Antibody Fv design against a Hymenobacter DUF4123 protein

The starting design was an antibody Fv that sat across a helical face and the neighbouring loops of its target, a DUF4123 domain-containing protein from Hymenobacter. All structures and binding outcomes here were predicted by computation, and none was measured.

Target sequence: MSPPVSSDWLTAVPPADCTDVPAPLQELAASLATSSASRRSAVLWLAPPAYTAGPQWATQCLGLLPRHLGREVVATCEAQKTQRVPAAASALLRHILAVHPAAGHAGTWLWGLDALLARLPAPERCSLWDALFNLRQHPPLLLALPHTYREFGPAEPDRWLSADPCRGLVL

Starting design: VH: QVQLQQSGPELVRPGVSVKISCKGSGYTFTDYEMHWVKQSHAESLEWIGVIDPSDGDTNYNQKFKDKATMTVDISSSTAYLELARLTSEDSAIYYCAREERYLLFFDYWGQGTLVTVSS VL: DIVMTQTPKFLLVSAGDKVTITCKASQSLLDFLTWYQQKPGQSPKLLIYYASTRYTGVPDRFTGSGYGTDFTFTISTVQAEDLAVYFCQQALYNPVTFGGGTKVEIK

Backbone model:
């Protein structure tokens, strides 16, 4: 078993005041922890203050391991001695699925997706989000996007936002 | 050497329950999910469900949720499939198969356990 | 549920012939499509995963291709030991589903 992703970037993050975590986000994270396997993913559209605070909230308040996908992809490319960044939905999904929590975390707060999503053709992005919505048995996975990259998110955001229990938030 | 060794054949009467075992060896049991698959005839494979040995979490095919119960015993590296209230429709070969977590294919299968339900 | 339509259901061929089997999924699988071989009296064995990647030890005569919904499995020069039922499978979505199988017999 490889060690967890290095916590060096986590130790540089200031302590979060957990009263700052919006109540709907606390409820969503708790709901995913008890959901069926195929419903343990959620998407978050975050304004800049929330996007910046998110990793701190995740690790310090929500019991989630924050993982930056862009950094994960770069690390994988360096380990495999390749310059190839994923340009197909299947390759990107394999990276996302490989991101799972280390001991002591109930799930993953996945951020840093936006540039990788932007590289995909629109049909590929649609297929990717379909697979993430119907994710086969995976630990809780919260997928954080900045507001400004809304067009790279699910083509039908209401599918996530109107789910019961809730599978999406705009903050 | 990776091996999935299943329990022997079962001949049972209708209404009885049966519990099939699948012992994994040659690998770290908790690093792989265990799937169960039913084969009623040579050209019919049906997925029953999956169990994650690390936390006991399960996901069942809806068709089998009232028929099948999957459990694991980590200390013996053994997965179990219990089939309840058997009928002739449950006569089949049952396989365990492992998946390295989230790779989305089964790399090793057990040898299969024949269950025959006969009145 | 994802329906996996596999054709043909049966092939009777001579040694040396090319075998082509297709598998069509009811929605996109990207490249997450797997092929298994099940010889008589044996359990299934993994041949190809991610549509085109041969599993370790699988001979070069077995190839796969496809992306999305349409996938093809080929045995370039079939041999006597290739007598088996071949299955496609998707495990991207729950429930995991299999094609109906293709029985290949060698005359």
């Amino acid at each position: 078993m490889s060690p967890p992703v290095s916590s060096d970037w986590l130790t540089a993050v200031p302590p979060a005041d957990c009263t700052d975590v919006p109540a709907p986000l606390q409820e969503l994270a708790a709901s995913l922890a008890t959901s069926s396997a195929s419903r343990r993913s959620a998407v978050l559209w975050l304004a800049p203050p929330a996007y910046t605070a998110g990793p701190q909230w995740a690790t310090q308040c929500l019991g989630l391991l924050p993982r930056h996908l862009g950094r994960e992809v770069v690390a994988t490319c360096e380990a495999q001695k390749t310059q190839r960044v994923p340009a197909a939905a299947s390759a990107l999904l394999r990276h996302i699925l490989a991101v799972h929590p280390a001991a002591g975390h109930a799930g993953t707060w996945l951020w840093g997706l936006d540039a990788l999503l932007a590289r995909l053709p629109a049909p590929e992005r649609c297929s990717l989000w379909d697979a993430l919505f119907n994710l086969r048995q995976h630990p809780p996975l919260l997928l954080a996007l900045p507001h400004t990259y809304r067009e790279f998110g699910p083509a039908e955001p209401d599918r996530w936002l109107s789910a019961d229990p809730c599978r999406g938030l705009v903050l | 050497q990776v091996q999935l060794q299943q329990s022997g054949p079962e001949l049972v009467r209708p209404g009885v329950s049966v519990k099939i075992s699948c012992k994994g060896s040659g690998y770290t049991f908790t690093d792989y999910e265990m799937h169960w698959v039913k084969q009623s005839h040579a050209e019919s494979l049906e997925w029953i469900g999956v169990i994650d040995p690390s936390d006991g979490d399960t996901n069942y095919n809806q068709k089998f949720k009232d028929k099948a119960t999957m459990t694991v015993d980590i200390s013996s590296s053994t997965a179990y499939l219990e089939l309840a209230r058997l009928t002739s429709e449950d006569s089949a070969i049952y396989y365990c198969a492992r998946e390295e977590r989230y790779l989305l294919f089964f790399d090793y299968w057990g040898q299969g356990t024949l269950v025959t339900v006969s009145s | 549920d994802i329906v996996m339509t596999q054709t043909p259901k049966f092939l009777l061929v001579s040694a040396g012939d090319k075998v082509t089997i297709t598998c069509k999924a009811s929605q996109s699988l990207l490249d997450f499509l797997t092929w298994y071989q099940q010889k008589p009296g044996q359990s299934p064995k993994l041949l190809i995963y991610y549509a085109s990647t041969r599993y370790t030890g699988v001979p070069d005569r077995f190839t796969g291709s496809g992306y999305g919904t349409d996938f093809t499995f080929t045995i370039s020069t079939v041999q006597a030991e290739d007598l088996a039922v071949y299955f496609c499978q998707q495990a991207l979505y729950n429930p995991v589903t299999f094609g109906g199988g293709t029985k290949v017999e060698i005359k």

Numbering runs sequentially along each chain. Binder residues carry a VH or VL label, and unlabelled residues belong to the target.

VL covered the helices. VL L30, D31, F32 and Y50 gathered around the stretch from A89 to R94, framework residue VL Y67 hydrogen-bonded to E124, and VL L92 and Y93 lay against A131. VH took the loops, with VH D57 paired to R40 and VH Y102 resting on H100, H138 and P139. The chains met at R136, which was held by VH E99, VL N94 and the backbone of VL A91.

Trial 1. Introduced into this binder, VL S to G at position 28 and VL D to G at position 31 were a large setback for predicted binding, and the start remained the current lead. In CDR-L1, VL S28 had only grazed S127, whereas VL D31 had hydrogen-bonded to S90 and formed a salt bridge with R94. The variant could not be placed reliably on the target. Losing the carboxylate was a plausible cause, though the glycines may also have loosened the loop.

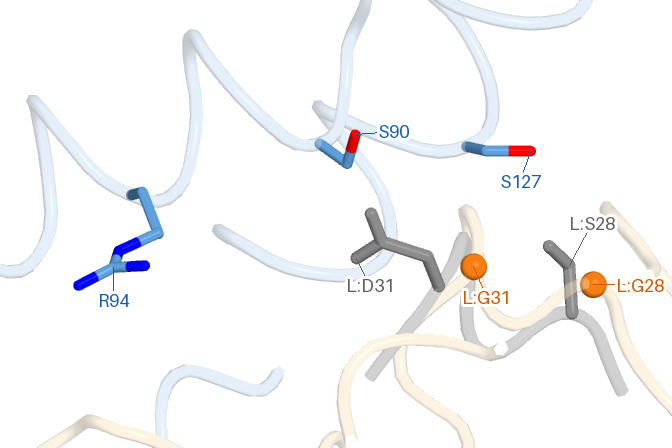
VL D to G at position 31 and S to G at position 28, with old side chains in gray, new ones in orange and target residues S90, R94 and S127 in blue. The close-ups each come from a single predicted structure, whose polar contacts are dashed; a bond that most other predictions lack is treated as absent in the text.

Trial 2. With VH N to Y at position 59 and VH E to R at position 99, modelled engagement of the target waned sharply, and both changes were dropped. VH N59 in CDR-H2 had merely skimmed S38 and Q137, but VH E99 in CDR-H3 had been the charge partner of R136. No dependable pose emerged. An arginine facing another arginine would be expected to repel it, although the bulkier tyrosine could have contributed.

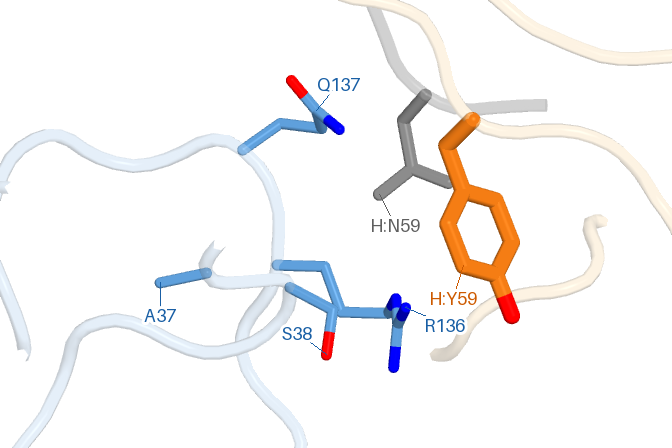
VH N to Y at position 59, shown with A37, S38, R136 and Q137.

Trial 3. For the variant with VH E to Y at position 33, D to E at position 57 and L to Y at position 104, the predicted strength of binding grew, and it became the current lead. VH E33 in CDR-H1 and VH L104 in CDR-H3 had hardly reached the target. Now VH Y33 lay against Q137 and hydrogen-bonded to its backbone, while VH Y104 packed on L97 and R136 and bonded to the R136 backbone. VH E57 kept the R40 salt bridge, trading a hydrogen bond with Q137 for one to the backbone of A37. Tyrosine suited this surface, offering a ring for aliphatic carbons and a hydroxyl for exposed backbone, but no single change could be credited.

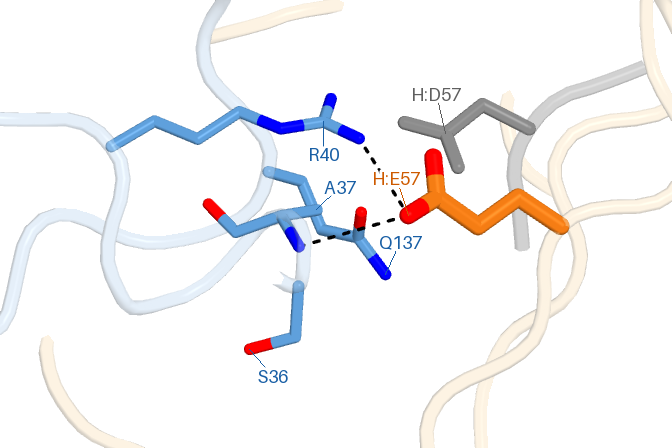
VH D to E at position 57, shown with S36, A37, R40 and Q137.

Trial 4. Computed affinity after VL S to T at position 28, D to P at position 31 and L to F at position 92 stood far below that of the current lead, which was kept. The prediction gave no trustworthy pose, so only the old contacts offered clues. VL S28 had been marginal, but proline could not replace the polar bonds of VL D31 to S90 and R94, and it might have distorted CDR-L1. In CDR-L3, phenylalanine may have been too large where VL L92 had met A131.

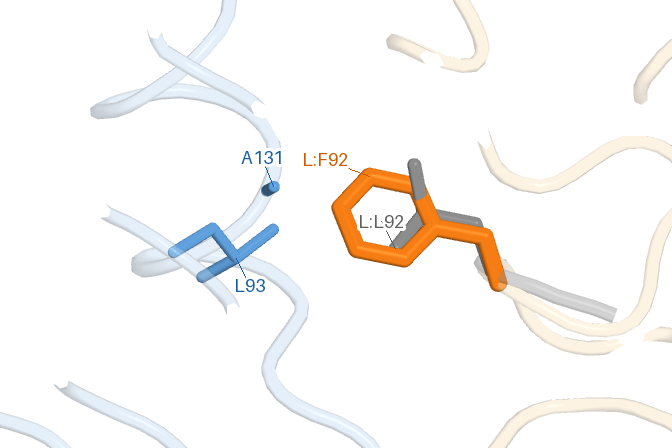
VL L to F at position 92, with the variant laid onto the earlier design's pose beside L93 and A131.

Trial 5. What VH E to T at position 57, VH Y to M at position 102 and VL Y to F at position 93 produced was weaker predicted binding, so none was carried forward. Short, neutral VH T57 gave up both R40 and A37. VH M102 still reached L97 and H100 but lost H138 and P139, ring-shaped side chains that probably favor an aromatic partner. VL F93 packed on A131 and N134 just as the tyrosine had, making the VH changes the likelier causes.

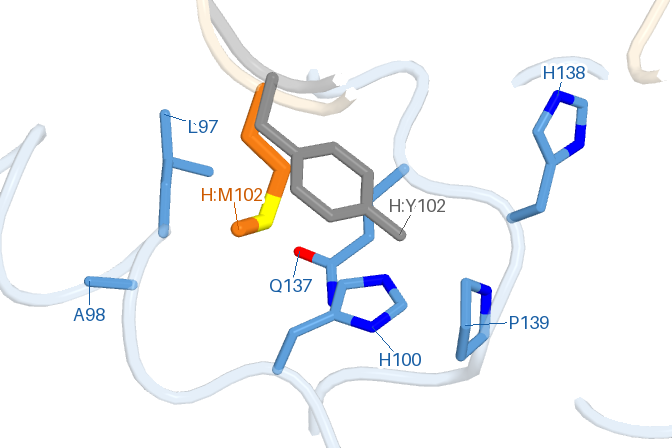
VH Y to M at position 102, shown with L97, H100, H138 and P139.

Trial 6. VH H to W at position 35 and VL N to Q at position 94 were together roughly neutral for predicted binding, and the current lead stayed. VH W35 lost the histidine's faint touch on R136, while the longer VL Q94 kept its packing on that arginine and added a hydrogen bond. Meanwhile R136 lost its salt bridge to VH E99, its packing with VH Y104 and its bond to the VL A91 backbone. The contacts did not explain why those losses cost so little.

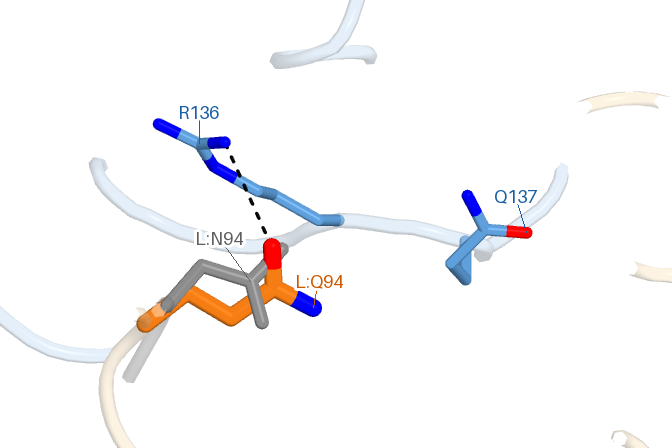
VL N to Q at position 94, shown with R136 and Q137.

Trial 7. After VH Y to Q at position 33 and VH Y to P at position 104, predicted engagement waned, and the variant was set aside. VH Q33 only brushed R136 and Q137, and VH P104 left L97 and scarcely reached R136. Both tyrosines' hydrogen bonds to the target backbone disappeared, as did that of VH E57 to A37. The loop around R136 had probably lost too much support, though this trial could not apportion the cost.

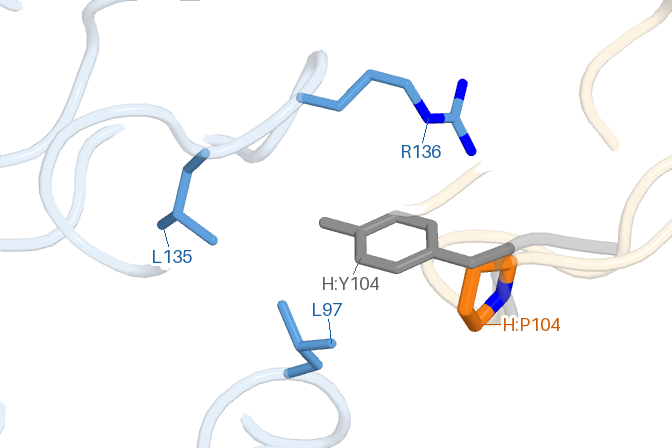
VH Y to P at position 104, shown with L97, L135 and R136.

Trial 8. With VH Y to L at position 33 and VH F to Y at position 105, the modelled strength of binding grew, and this design became the current lead. VH L33 surrendered the tyrosine's hold on Q137, and position 105 in CDR-H3 made no persistent contact before or after. Any benefit seemed indirect: framework residue VH W47 now packed on R136, and VH N59 met A37 and the R136 backbone, although VH V50 left Q137 and VH E57 lost its bond to A37. Since tyrosine at VH 33 was dispensable here, position 104 looked the likelier source of the loss in trial 7.

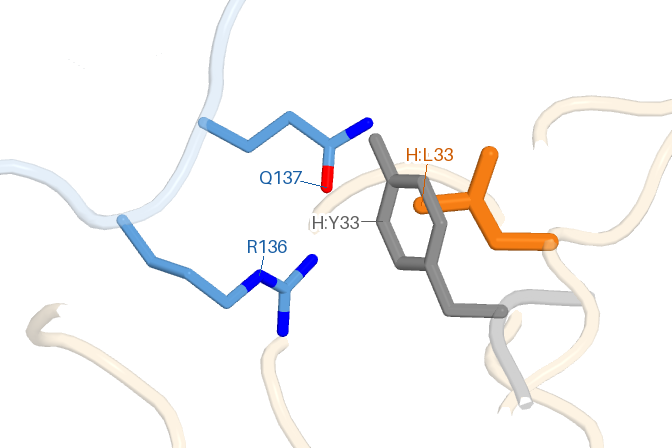
VH Y to L at position 33, shown with R136 and Q137.

Trial 9. Predicted affinity after VH S to E at position 54, VH R to K at position 101 and VL Y to F at position 93 stood above that of the current lead, and all three were carried forward. VH 54 in CDR-H2 stayed clear of the target. VH K101 in CDR-H3 packed on H100, which the arginine had only grazed, perhaps because the slimmer side chain fitted more easily. VL F93 kept A131 and N134, again suggesting that the hydroxyl was unnecessary. Elsewhere, VL L30 gained packing on S127 and VH N59 left A37.

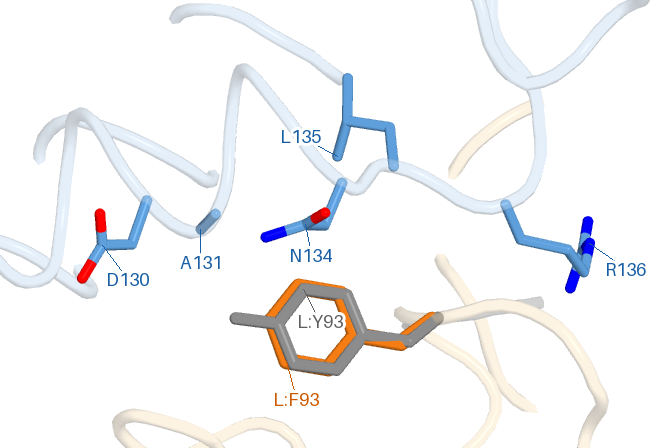
VL Y to F at position 93, shown with A131, N134 and R136.

Trial 10. What VH N to D at position 59, VH K to R at position 101 and VL F to L at position 93 produced was much weaker computed binding, and the current lead held. VH 59 remained peripheral. Restoring arginine at VH 101 removed the H100 contact, and VL L93 kept N134 but lost A131, which both aromatic residues had covered. Earlier leads had tolerated that arginine, so the missing ring or the new charge may have mattered too.

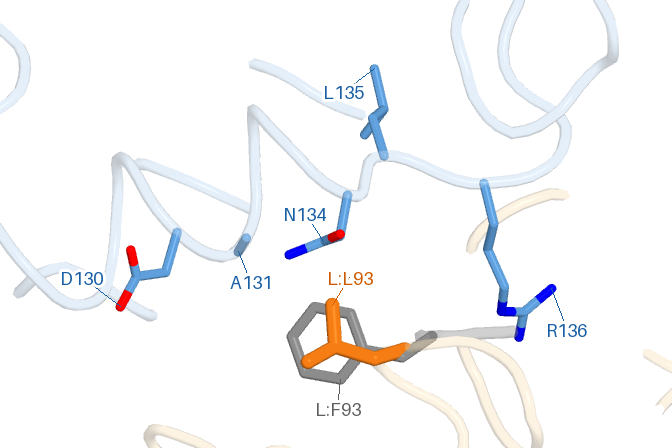
VL F to L at position 93, shown with A131, N134 and R136.

Trial 11. VH E to Q at position 57, VH Y to M at position 104 and VL L to Q at position 30 were a setback for predicted binding and were not kept. Uncharged VH Q57 lost R40. VH M104 retained L97 but lost R136 and the tyrosine's hydrogen bond, which by then went to the Q137 backbone. VL Q30 exchanged the leucine's packing on L93 and S127 for hydrogen bonds to S90 and S127. These apparently did not repay the lost salt bridge and nonpolar contact.

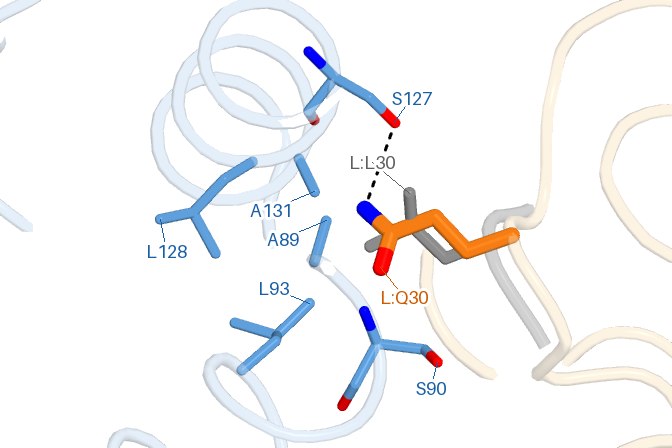
VL L to Q at position 30, shown with A89, S90, L93 and S127.

Trial 12. With VH E to D at position 57, VL D to S at position 31 and VL F to W at position 32, modelled engagement fell steeply, leaving the current lead in place. VH D57 kept the R40 salt bridge and added S35 and Q137, and VL W32 added S90 to its packing on L93 and R94. VL S31, however, lost S90 and offered R94 only a neutral hydrogen bond. VH W47 also left R136, and VL Y67 lost its bond to the S90 backbone. The missing charge at VL 31 was the clearest suspect, though tryptophan may have crowded the helix.

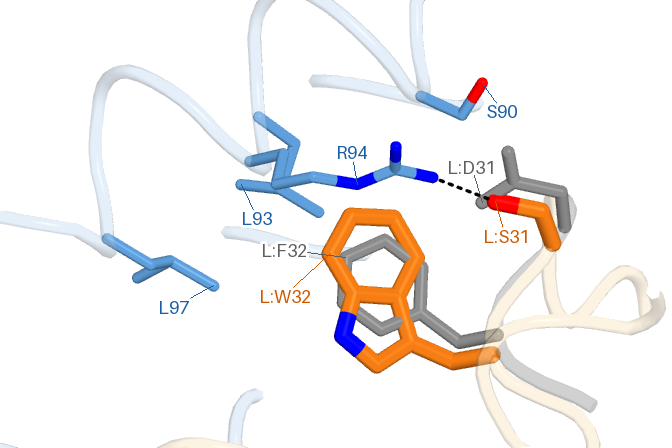
VL F to W at position 32 and D to S at position 31, shown with S90, L93, R94 and L97.

Trial 13. For the variant with VH E to Q at position 99, VL F to Y at position 32 and VL Y to R at position 50, the predicted strength of binding shrank greatly, and it was discarded. No reliable pose was found. Glutamine removed the charge paired with R136, and the new hydroxyl at VL 32 fell where phenylalanine had lain on L93 and R94. In CDR-L2, arginine replaced a ring that had packed on R94, presumably bringing like charges together.

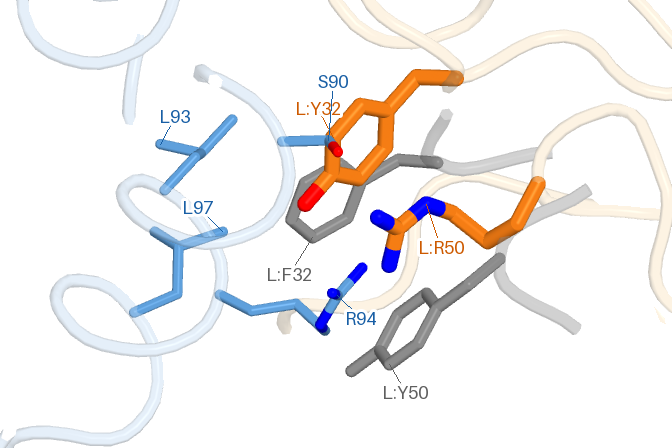
VL F to Y at position 32 and Y to R at position 50, shown with S90, L93, R94 and L97.

Trial 14. Computed affinity after VH Y to S at position 104, VL D to E at position 31 and VL V to A at position 96 stood far below that of the current lead, which was retained. VL E31 preserved the aspartate's contacts with S90 and R94. Small VH S104, by contrast, scarcely reached L97 and lost R136 and Q137, while VL A96 lost the valine's light touch on R136. VH W47 and VH E99 also let go of that arginine, and VL L30 left S127. The smaller side chains had probably opened up the site around R136.

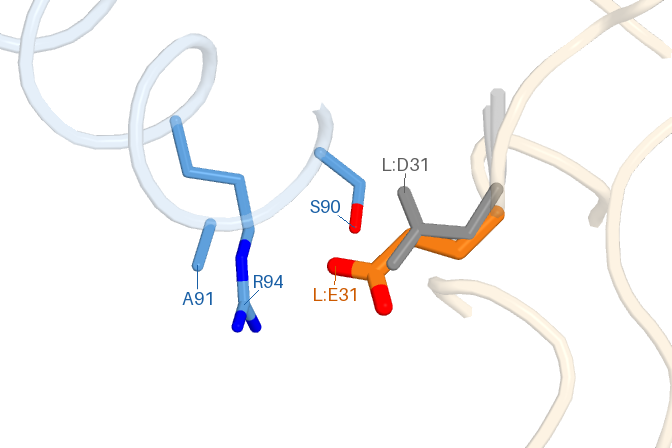
VL D to E at position 31, shown with S90, A91 and R94.

The best design overall came from trial 9, with a confidently modelled interface and far better predicted binding than the start. It carried VH L33, E54, E57, K101, Y104 and Y105, together with VL F93.

Final design: VH: QVQLQQSGPELVRPGVSVKISCKGSGYTFTDYLMHWVKQSHAESLEWIGVIDPEDGETNYNQKFKDKATMTVDISSSTAYLELARLTSEDSAIYYCAREEKYLYYFDYWGQGTLVTVSS VL: DIVMTQTPKFLLVSAGDKVTITCKASQSLLDFLTWYQQKPGQSPKLLIYYASTRYTGVPDRFTGSGYGTDFTFTISTVQAEDLAVYFCQQALFNPVTFGGGTKVEIK

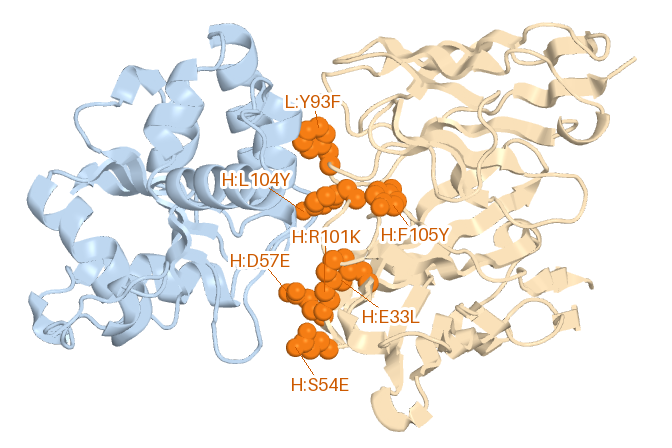
The whole final complex, with the target in pale blue, the binder in pale orange and side chains that differ from the start as orange spheres.

For this target, the predictions favored acidic partners for its arginines: VH E57 for R40, VH E99 for R136 and VL D31 for R94. They also favored aromatic rings, with VH Y104 spanning L97 and R136, VH W47 against R136, VH Y102 over H100, H138 and P139, VL F32 and Y50 against R94, and VL F93 on A131 and N134. Leucine at VL 30 and lysine at VH 101 completed the packing on the helices and H100.

Variants that removed those acids, put arginine opposite arginine or replaced the rings at VH 102, VH 104 or VL 93 with nonaromatic residues all fared worse in the predictions, and extra hydrogen bonds did not guarantee a gain. Because every trial combined changes, these preferences remained inferences.